The target here is 6-carboxy-5,6,7,8-tetrahydropterin synthase from Pseudomonadota, an enzyme on the bacterial route to the modified tRNA base queuosine; the chain shown may be one domain of it. The binder is an antibody Fv, a heavy-chain and a light-chain variable domain, with each chain numbered sequentially from its first residue. Every structure and every binding outcome below is a computer prediction, not a measurement.

Target sequence: MGGSDDGFEFICTRRIEFDAAHRILNHESKCKMLHGHRYALEASFTAKKLDDLGRVIDFGTIREVLGSWVEEHLDHNTILSIKDKKLGGKISSETGQKIYYLKENPTAENIANHLLKEICPKLFAKKNVKCVAIKLYETPNCYVETK

Starting binder: VH: DVQLQESGPSLVKPSQTLSLTCSVTGDSGSPAVLSWIRKFPGNRLEYMGFVDLVIPPNYNPSLKSRISITRDTSKNQYYLDLNSVTTEDTATYYCANAMLYYWGQGTLVTVSA VL: DIVLTQSPATLSVTPGNSVSLSCRASQSISNQLHWYQQKSHESPRLLIKYASTLMSGIPSRFSGSGSGTDFTLSINSVETEDFGMYFCQQSFAYPRTFGGGTKLEIK

Modelled complex:
Amino acid sequence: MGGSDDGFEFICTRRIEFDAAHRILNHESKCKMLHGHRYALEASFTAKKLDDLGRVIDFGTIREVLGSWVEEHLDHNTILSIKDKKLGGKISSETGQKIYYLKENPTAENIANHLLKEICPKLFAKKNVKCVAIKLYETPNCYVETK
Amino acid sequence: DVQLQESGPSLVKPSQTLSLTCSVTGDSGSPAVLSWIRKFPGNRLEYMGFVDLVIPPNYNPSLKSRISITRDTSKNQYYLDLNSVTTEDTATYYCANAMLYYWGQGTLVTVSA
Amino acid sequence: DIVLTQSPATLSVTPGNSVSLSCRASQSISNQLHWYQQKSHESPRLLIKYASTLMSGIPSRFSGSGSGTDFTLSINSVETEDFGMYFCQQSFAYPRTFGGGTKLEIK
Repeated sequence: MGGSDDGFEFICTRRIEFDAAHRILNHESKCKMLHGHRYALEASFTAKKLDDLGRVIDFGTIREVLGSWVEEHLDHNTILSIKDKKLGGKISSETGQKIYYLKENPTAENIANHLLKEICPKLFAKKNVKCVAIKLYETPNCYVETK
Repeated sequence: DVQLQESGPSLVKPSQTLSLTCSVTGDSGSPAVLSWIRKFPGNRLEYMGFVDLVIPPNYNPSLKSRISITRDTSKNQYYLDLNSVTTEDTATYYCANAMLYYWGQGTLVTVSA
Repeated sequence: DIVLTQSPATLSVTPGNSVSLSCRASQSISNQLHWYQQKSHESPRLLIKYASTLMSGIPSRFSGSGSGTDFTLSINSVETEDFGMYFCQQSFAYPRTFGGGTKLEIK
């Protein structure tokens, strides 16, 4: 690789949308109520070395790996804190719905950090890339970014 | 694009374990979530469960003590094990990706003495 | 488990005519109903996701409608390649479940 190792770097980003309900446990406002968003997730990847076709990673691979995982586990689903299992249990027992549980309150920040720190590293472990940022929109104009 | 193909024995004796492999090919890589579905004689479809790269497997409660779905990331392969089979487990077995957008070709497994 | 009841079990139609296939859920599943076609010796093919979203590459003569418990797959001007089995599938709750199917056959 040579030199400064700070040469050029490419970042590729894929946008994935999903619908989910959530609530923030012990919130002082309306966010303590179960409510939904059309989330947009932008996941950004880099690699130390481009592939044989000169890419960081194929965009189709991001869709197939991360997109399909999001579609199965988050899309059209409910995201709750693990501490909110009483509500999650009632929803599941009444409707049969699967609940996606987070260790923290499912704020946009915590969802984005969960994707960046826990999900993407495992999903892409054998793809010779690193997910370096997640941008998560709760509305078209409001997002969080974690790096 | 991703292609899925099931393989394994076509005949299994009652009380034995049915073991099938789903092999993945294509330039988009293996799906993060892989499901197994079976179709009985008479056209009844049953979702069996999935294995995931991150989340523990989820199984149909009707099969929960008999089923195991696993994967080998180094081989791009996924496995179905169904224990203690009876003739009622005779079916065509399919693997499919998350949301069941694309399916393997299916493999017929007959359980017979 | 959520039961999906498809009707009729068999539907005979002359090519060129239009048909509607029904799928009814045992509880509300919102729009989380998907339609598959399966021809003899082939794997299921996803036609419509989330009640009404036509998949890429599926002819526009196919359409889906409904929400809650009652769903319909419509085929305008049936063509000879459309004959086969049709299944509905719900993704609202685990386990995912399928309807019993409707066989579309030539009259």

The site on the target is mostly helical. One helix offers G60, T61, E64, V65, S68, W69, E71, E72 and H73, with D58 just before it and D75 and H76 just after. Beside it lie E94 and T95, the loop residues G96, Q97 and K98, and Y100 on a strand. I119, K122 and L123 form a further helical patch, followed by K126 and K127. So the surface mixes acids, lysines and exposed greasy or aromatic side chains. At each step, mutations are made on the template, meaning the best design so far, and they are kept only if the result is predicted to bind better.

Take light-chain Y50, in the second CDR loop. In the template it hydrogen-bonds to the target's D75 and rests against H76. Does binding survive Y to L at position 50 intact?

No, it is predicted to weaken, so the template stays. L50 keeps no steady contact with the target, although heavy-chain N97 gains a hydrogen bond to E64. Leucine has no polar group to offer D75 and no aromatic ring for H76, which probably explains the loss.

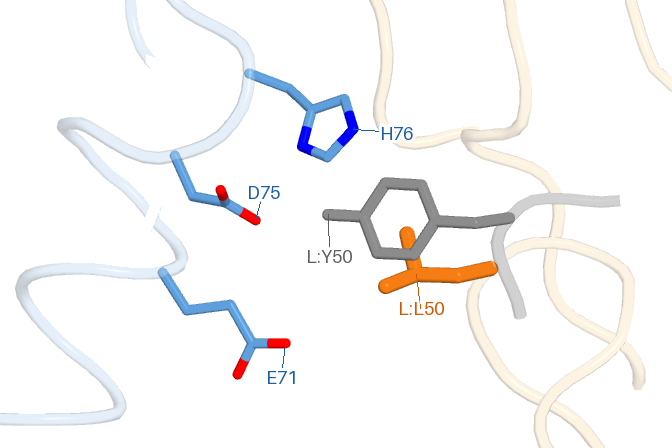
Close-up of light-chain Y50L with target residues E71, D75 and H76; the old side chain is gray, the new one orange and the target blue. Only one of the repeated predictions is pictured each time, with dashes for its possible hydrogen bonds; only those that persist from model to model count as bonds in the text.

Next, light-chain Y94, in the third CDR loop. It hydrogen-bonds to E72, pairs backbone to backbone with G96, and lies along K98. If Y became R at position 94, would you call the result a stronger or weaker binder?

Stronger, by prediction, and R94 joins the template. It forms a salt bridge with E72, also hydrogen-bonds to that residue's backbone, and keeps the G96 pairing. It does sit near K98, a like charge, but the attraction to E72 seems to outweigh that.

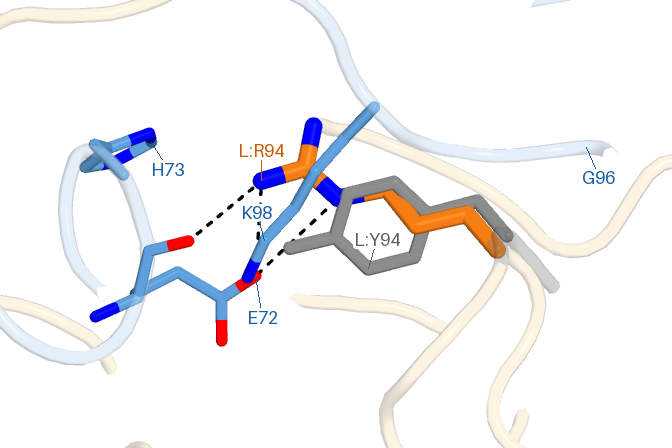
Close-up of light-chain Y94R with target residues E72, H73, G96 and K98.

Heavy-chain I55, in the second CDR loop, packs against W69, H73 and Y100. Does I to F at position 55 weaken binding?

No, it is predicted to strengthen it, and F55 is carried forward. The same three target residues are touched, now by an aromatic ring, which plausibly suits such aromatic neighbors better. Nearby, the backbone of heavy-chain A32 now pairs with that of E64, and V54 reaches W69 while V33 lets go of it.

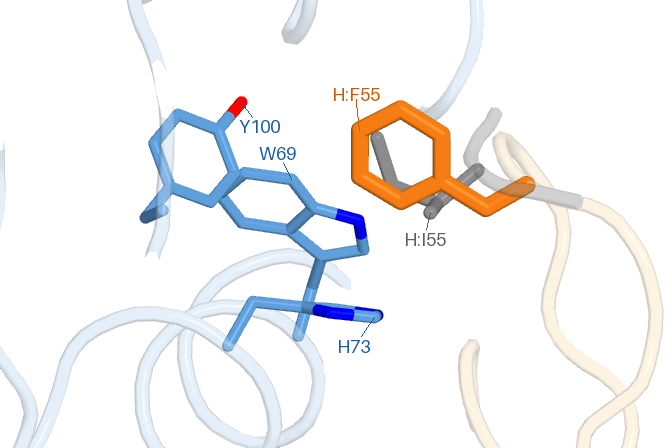
Close-up of heavy-chain I55F with target residues W69, H73 and Y100.

Heavy-chain D27, in the first CDR loop, comes only faintly near D58 and T61. Statement: D to Y at position 27 would impair recognition of the target. True?

True; recognition is predicted to be impaired, and the template is unchanged. Y27 does gain contact, lying against G60 and E64. But the backbone bond between A32 and E64 disappears, so the larger side chain may cost the loop more than it earns.

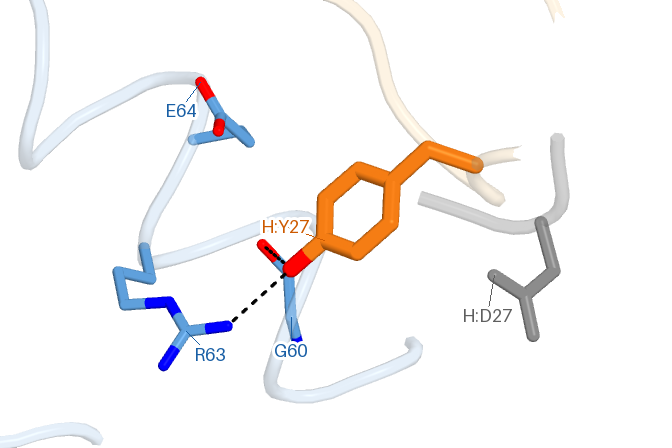
Close-up of heavy-chain D27Y with target residues G60, R63 and E64.

Two positions along, heavy-chain G29 has no side chain and makes only slight contact with E64. In terms of binding, is the G to R variant at position 29 an improvement or a regression over the template?

A regression, the prediction says, so G29 stays. R29 only grazes K127, another positive charge and an unpromising partner. Two backbone hydrogen bonds vanish, S28 to T61 and A32 to E64, perhaps because the bulk disturbs the loop.

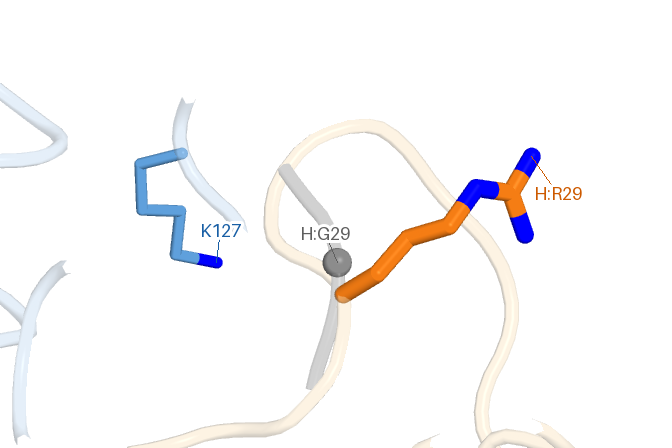
Close-up of heavy-chain G29R with target residue K127, the old binder laid onto the new pose.

Consider the same glycine with an uncharged aromatic instead. Could you say, if it isn't a bother, whether G to Y at position 29 is a favorable change for binding the target?

Unfavorable, according to the prediction, and the template holds. Y29 packs against T61, yet the same two backbone bonds are lost, along with the hydrogen bond from heavy-chain Y102 to E64. As a charged and an uncharged side chain both do worse here, size looks like the likelier problem.

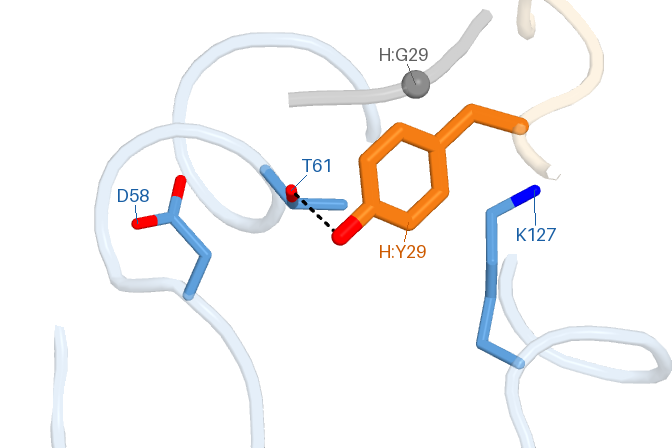
Close-up of heavy-chain G29Y with target residues D58, T61 and K127.

On the light chain, Q27 in the first CDR loop uses its side chain to hydrogen-bond to the backbone of T95. Does binding survive Q to I at position 27 intact?

Yes, intact as far as the prediction can tell, though with no gain, so Q27 remains in the template. I27 cannot make that hydrogen bond and only brushes T95. The bond therefore seems to contribute little.

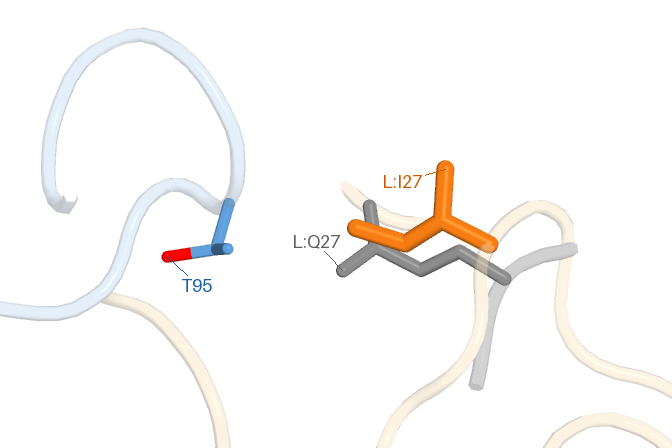
Close-up of light-chain Q27I with target residue T95.

Heavy-chain D52, in the second CDR loop, hydrogen-bonds to W69 and H73. If D were changed to W at position 52, would the result be a stronger or weaker binder?

Weaker, and by a large predicted margin; D52 stays. The model no longer places the binder reliably, so there are no new contacts to interpret. Tryptophan is far bulkier and lacks the acid's charge, and either difference could be to blame.

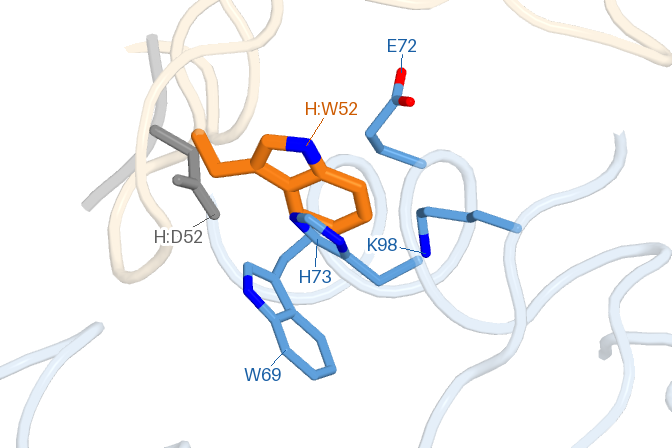
Close-up of heavy-chain D52W with target residues W69, E72, H73 and K98, the variant laid onto the earlier design's pose.

Now three mutations at once: heavy-chain L53 to F, heavy-chain Y102 to W, and light-chain R94 to Y. In the template L53 packs on L123, Y102 hydrogen-bonds to E64 and lies against it, and R94 holds E72 by a salt bridge beside K98. Do these changes together weaken binding?

Yes, they are predicted to, and none is kept. F53 still covers L123, W102 has little left of its contact with E64, and Y94 keeps a hydrogen bond to E72 but not the salt bridge. Heavy-chain N97 gains a bond to E64. The share of each mutation is unknown, though losing the charge pair at E72 fits the earlier result at position 94.

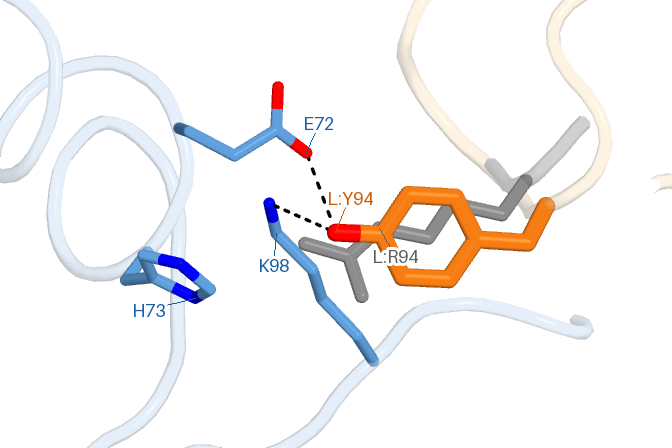
Close-up of light-chain R94Y with target residues E72, H73 and K98.

Return to heavy-chain F55, against W69, H73 and Y100. Statement: F to W at position 55 would impair recognition of the target. True?

Not true; recognition is predicted to hold steady, without improving, so F55 stays. W55 keeps all three contacts and adds I119. Either large aromatic seems to serve here.

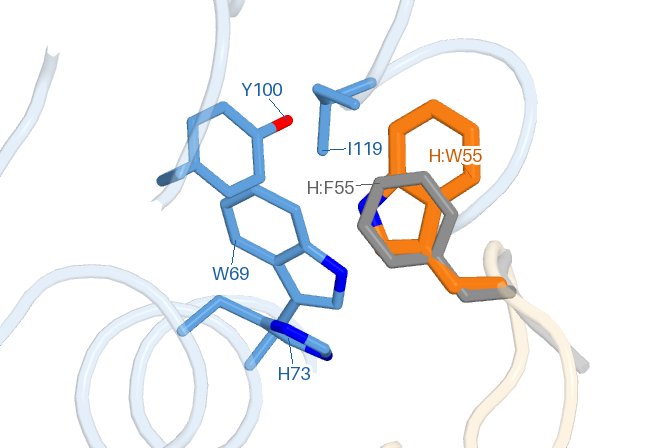
Close-up of heavy-chain F55W with target residues W69, H73, Y100 and I119.

Another set of three: heavy-chain S30 to P, light-chain Y50 to F, and light-chain R96 to K. S30 is only marginally near V65 and K127, Y50 bonds to D75 and packs on H76, and R96 forms a salt bridge with E72. In terms of binding, is this variant an improvement or a regression over the template?

An improvement, on the prediction, and all three enter the template. F50 gives up the bond to D75 but stays on H76, K96 keeps the salt bridge, and P30 still makes only light contact. The backbone bond to T61 now comes from G29 rather than S28. Which mutation helps cannot be told, but a ring at position 50 does preserve the H76 contact that leucine lost.

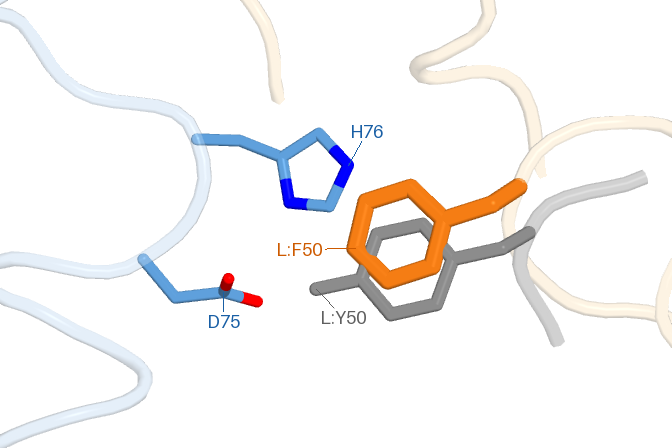
Close-up of light-chain Y50F with target residues D75 and H76.

Light-chain F50 now rests on H76. Sorry to trouble you with this position again, but is F to W at position 50 a favorable change for binding the target?

Neutral, by prediction, neither favorable nor harmful, so F50 stays. W50 packs on H76 as before, and heavy-chain D52 gains a hydrogen bond to W69 with no visible benefit. One aromatic appears to replace another acceptably.

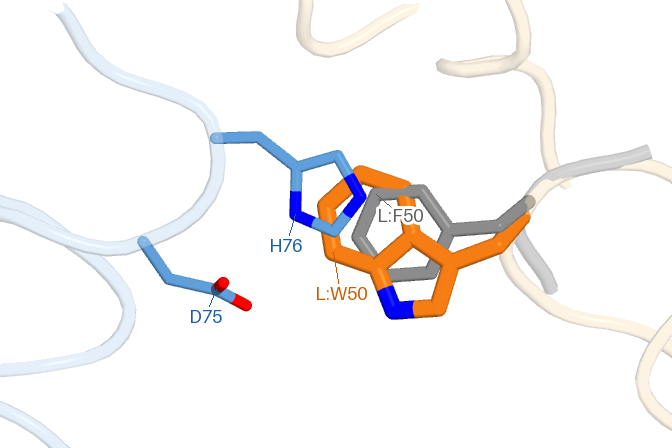
Close-up of light-chain F50W with target residues D75 and H76.

Heavy-chain V54, in the second CDR loop, packs among W69, I119, K122 and L123. Does binding survive V to I at position 54 intact?

Yes, the predicted binding is intact but no better, and V54 is retained. I54 touches the same four residues. Both side chains are branched and greasy, so the small difference in size seems not to matter.

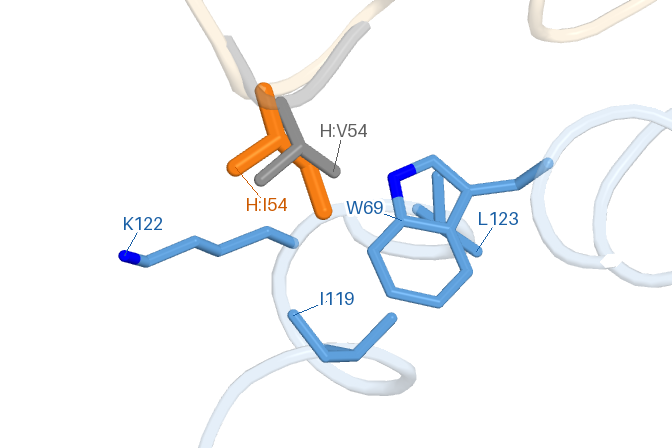
Close-up of heavy-chain V54I with target residues W69, I119, K122 and L123.

Three more together: heavy-chain D27 to K, heavy-chain S28 to L, and light-chain N31 to S. S28 hydrogen-bonds to D58 and packs on G60, while D27 and light-chain N31 make only faint contact, the latter with H76. Would you call the result a stronger or weaker binder?

Much weaker, the prediction says, and the template is unchanged. The model gives no dependable placement, so no contact can be read at any of the three positions. Leucine could not replace serine's hydrogen bond to D58, but that alone need not explain so large a drop.

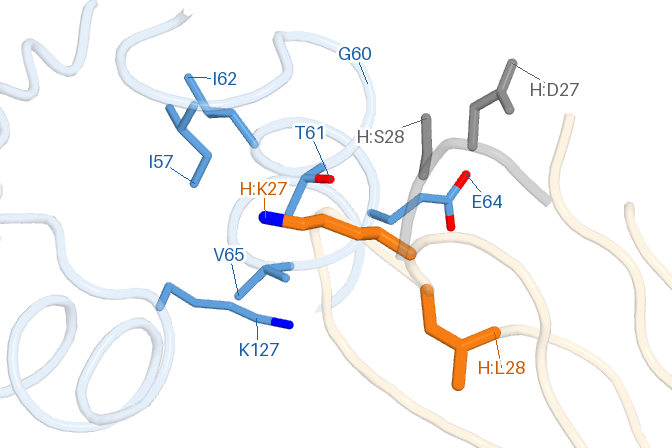
Close-up of heavy-chain S28L and D27K with target residues I57, G60, T61, I62, E64, V65 and K127, the variant laid onto the earlier design's pose.

Finally, heavy-chain S28 to N, heavy-chain V33 to N, and light-chain F92 to H. S28 bonds to D58 and packs on G60, V33 packs on E72, and F92 lies against T95 and Q97. Do these mutations weaken binding?

Yes, that is the prediction, and the template stands. N28 bonds to both D58 and T61, but N33 has only loose contacts and H92 keeps Q97 without T95. Backbone bonds from G29 to T61 and A32 to E64 are lost, as is light-chain Q32's bond to the backbone of H76. Light-chain N31 gains a bond to H76. The mutations cannot be separated, but the losses appear to outweigh the gains.

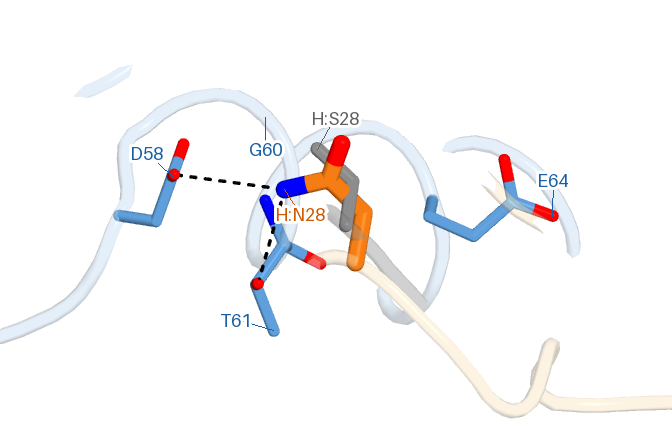
Close-up of heavy-chain S28N with target residues D58, G60, T61 and E64.

The best design overall is therefore the template carrying heavy-chain S30P and I55F and light-chain Y50F, Y94R and R96K. It is predicted to bind far better than the starting binder.

Final binder: VH: DVQLQESGPSLVKPSQTLSLTCSVTGDSGPPAVLSWIRKFPGNRLEYMGFVDLVFPPNYNPSLKSRISITRDTSKNQYYLDLNSVTTEDTATYYCANAMLYYWGQGTLVTVSA VL: DIVLTQSPATLSVTPGNSVSLSCRASQSISNQLHWYQQKSHESPRLLIKFASTLMSGIPSRFSGSGSGTDFTLSINSVETEDFGMYFCQQSFARPKTFGGGTKLEIK

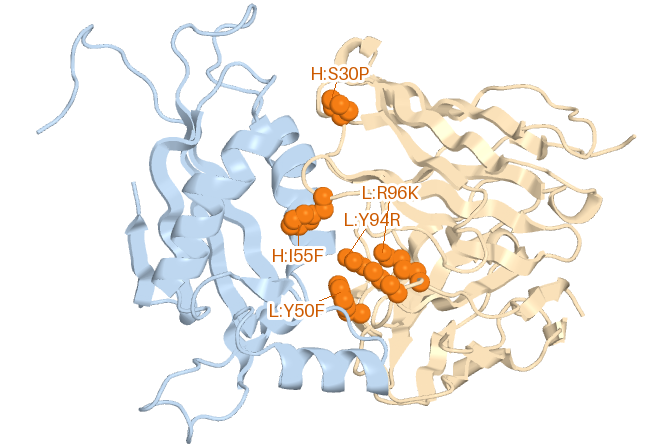
The whole final complex, target pale blue and binder pale orange, with the side chains that differ from the start as orange spheres.

What, then, does this target want from a binder? The predictions favor a large aromatic at heavy-chain 55, F or W, against W69, H73 and Y100, and a compact greasy residue at 54, V or I, facing I119 and L123. They favor positive charge opposite E72: arginine at light-chain 94, and arginine or lysine at 96, though lysine was tried only in company. Light-chain 50 wants an aromatic on H76. F and W perform alike, leucine does worse, and the bond to D75 looks dispensable, though Y to F was never tested alone. Light-chain 27 tolerates Q or I.

Heavy-chain D52 is best left as an acid that can bond to H73; tryptophan there is the clearest single change to avoid. Glycine is favored at heavy-chain 29, and bulk at 27 or 29 is discouraged. The weaker variants of that first loop with a readable pose all lack the backbone bond between A32 and E64, so keeping the loop's shape may matter more than adding contacts. Changes at heavy-chain 28, 33 and 102 and light-chain 92 appeared only in weaker combinations, which is reason for caution there, not proof against any one of them.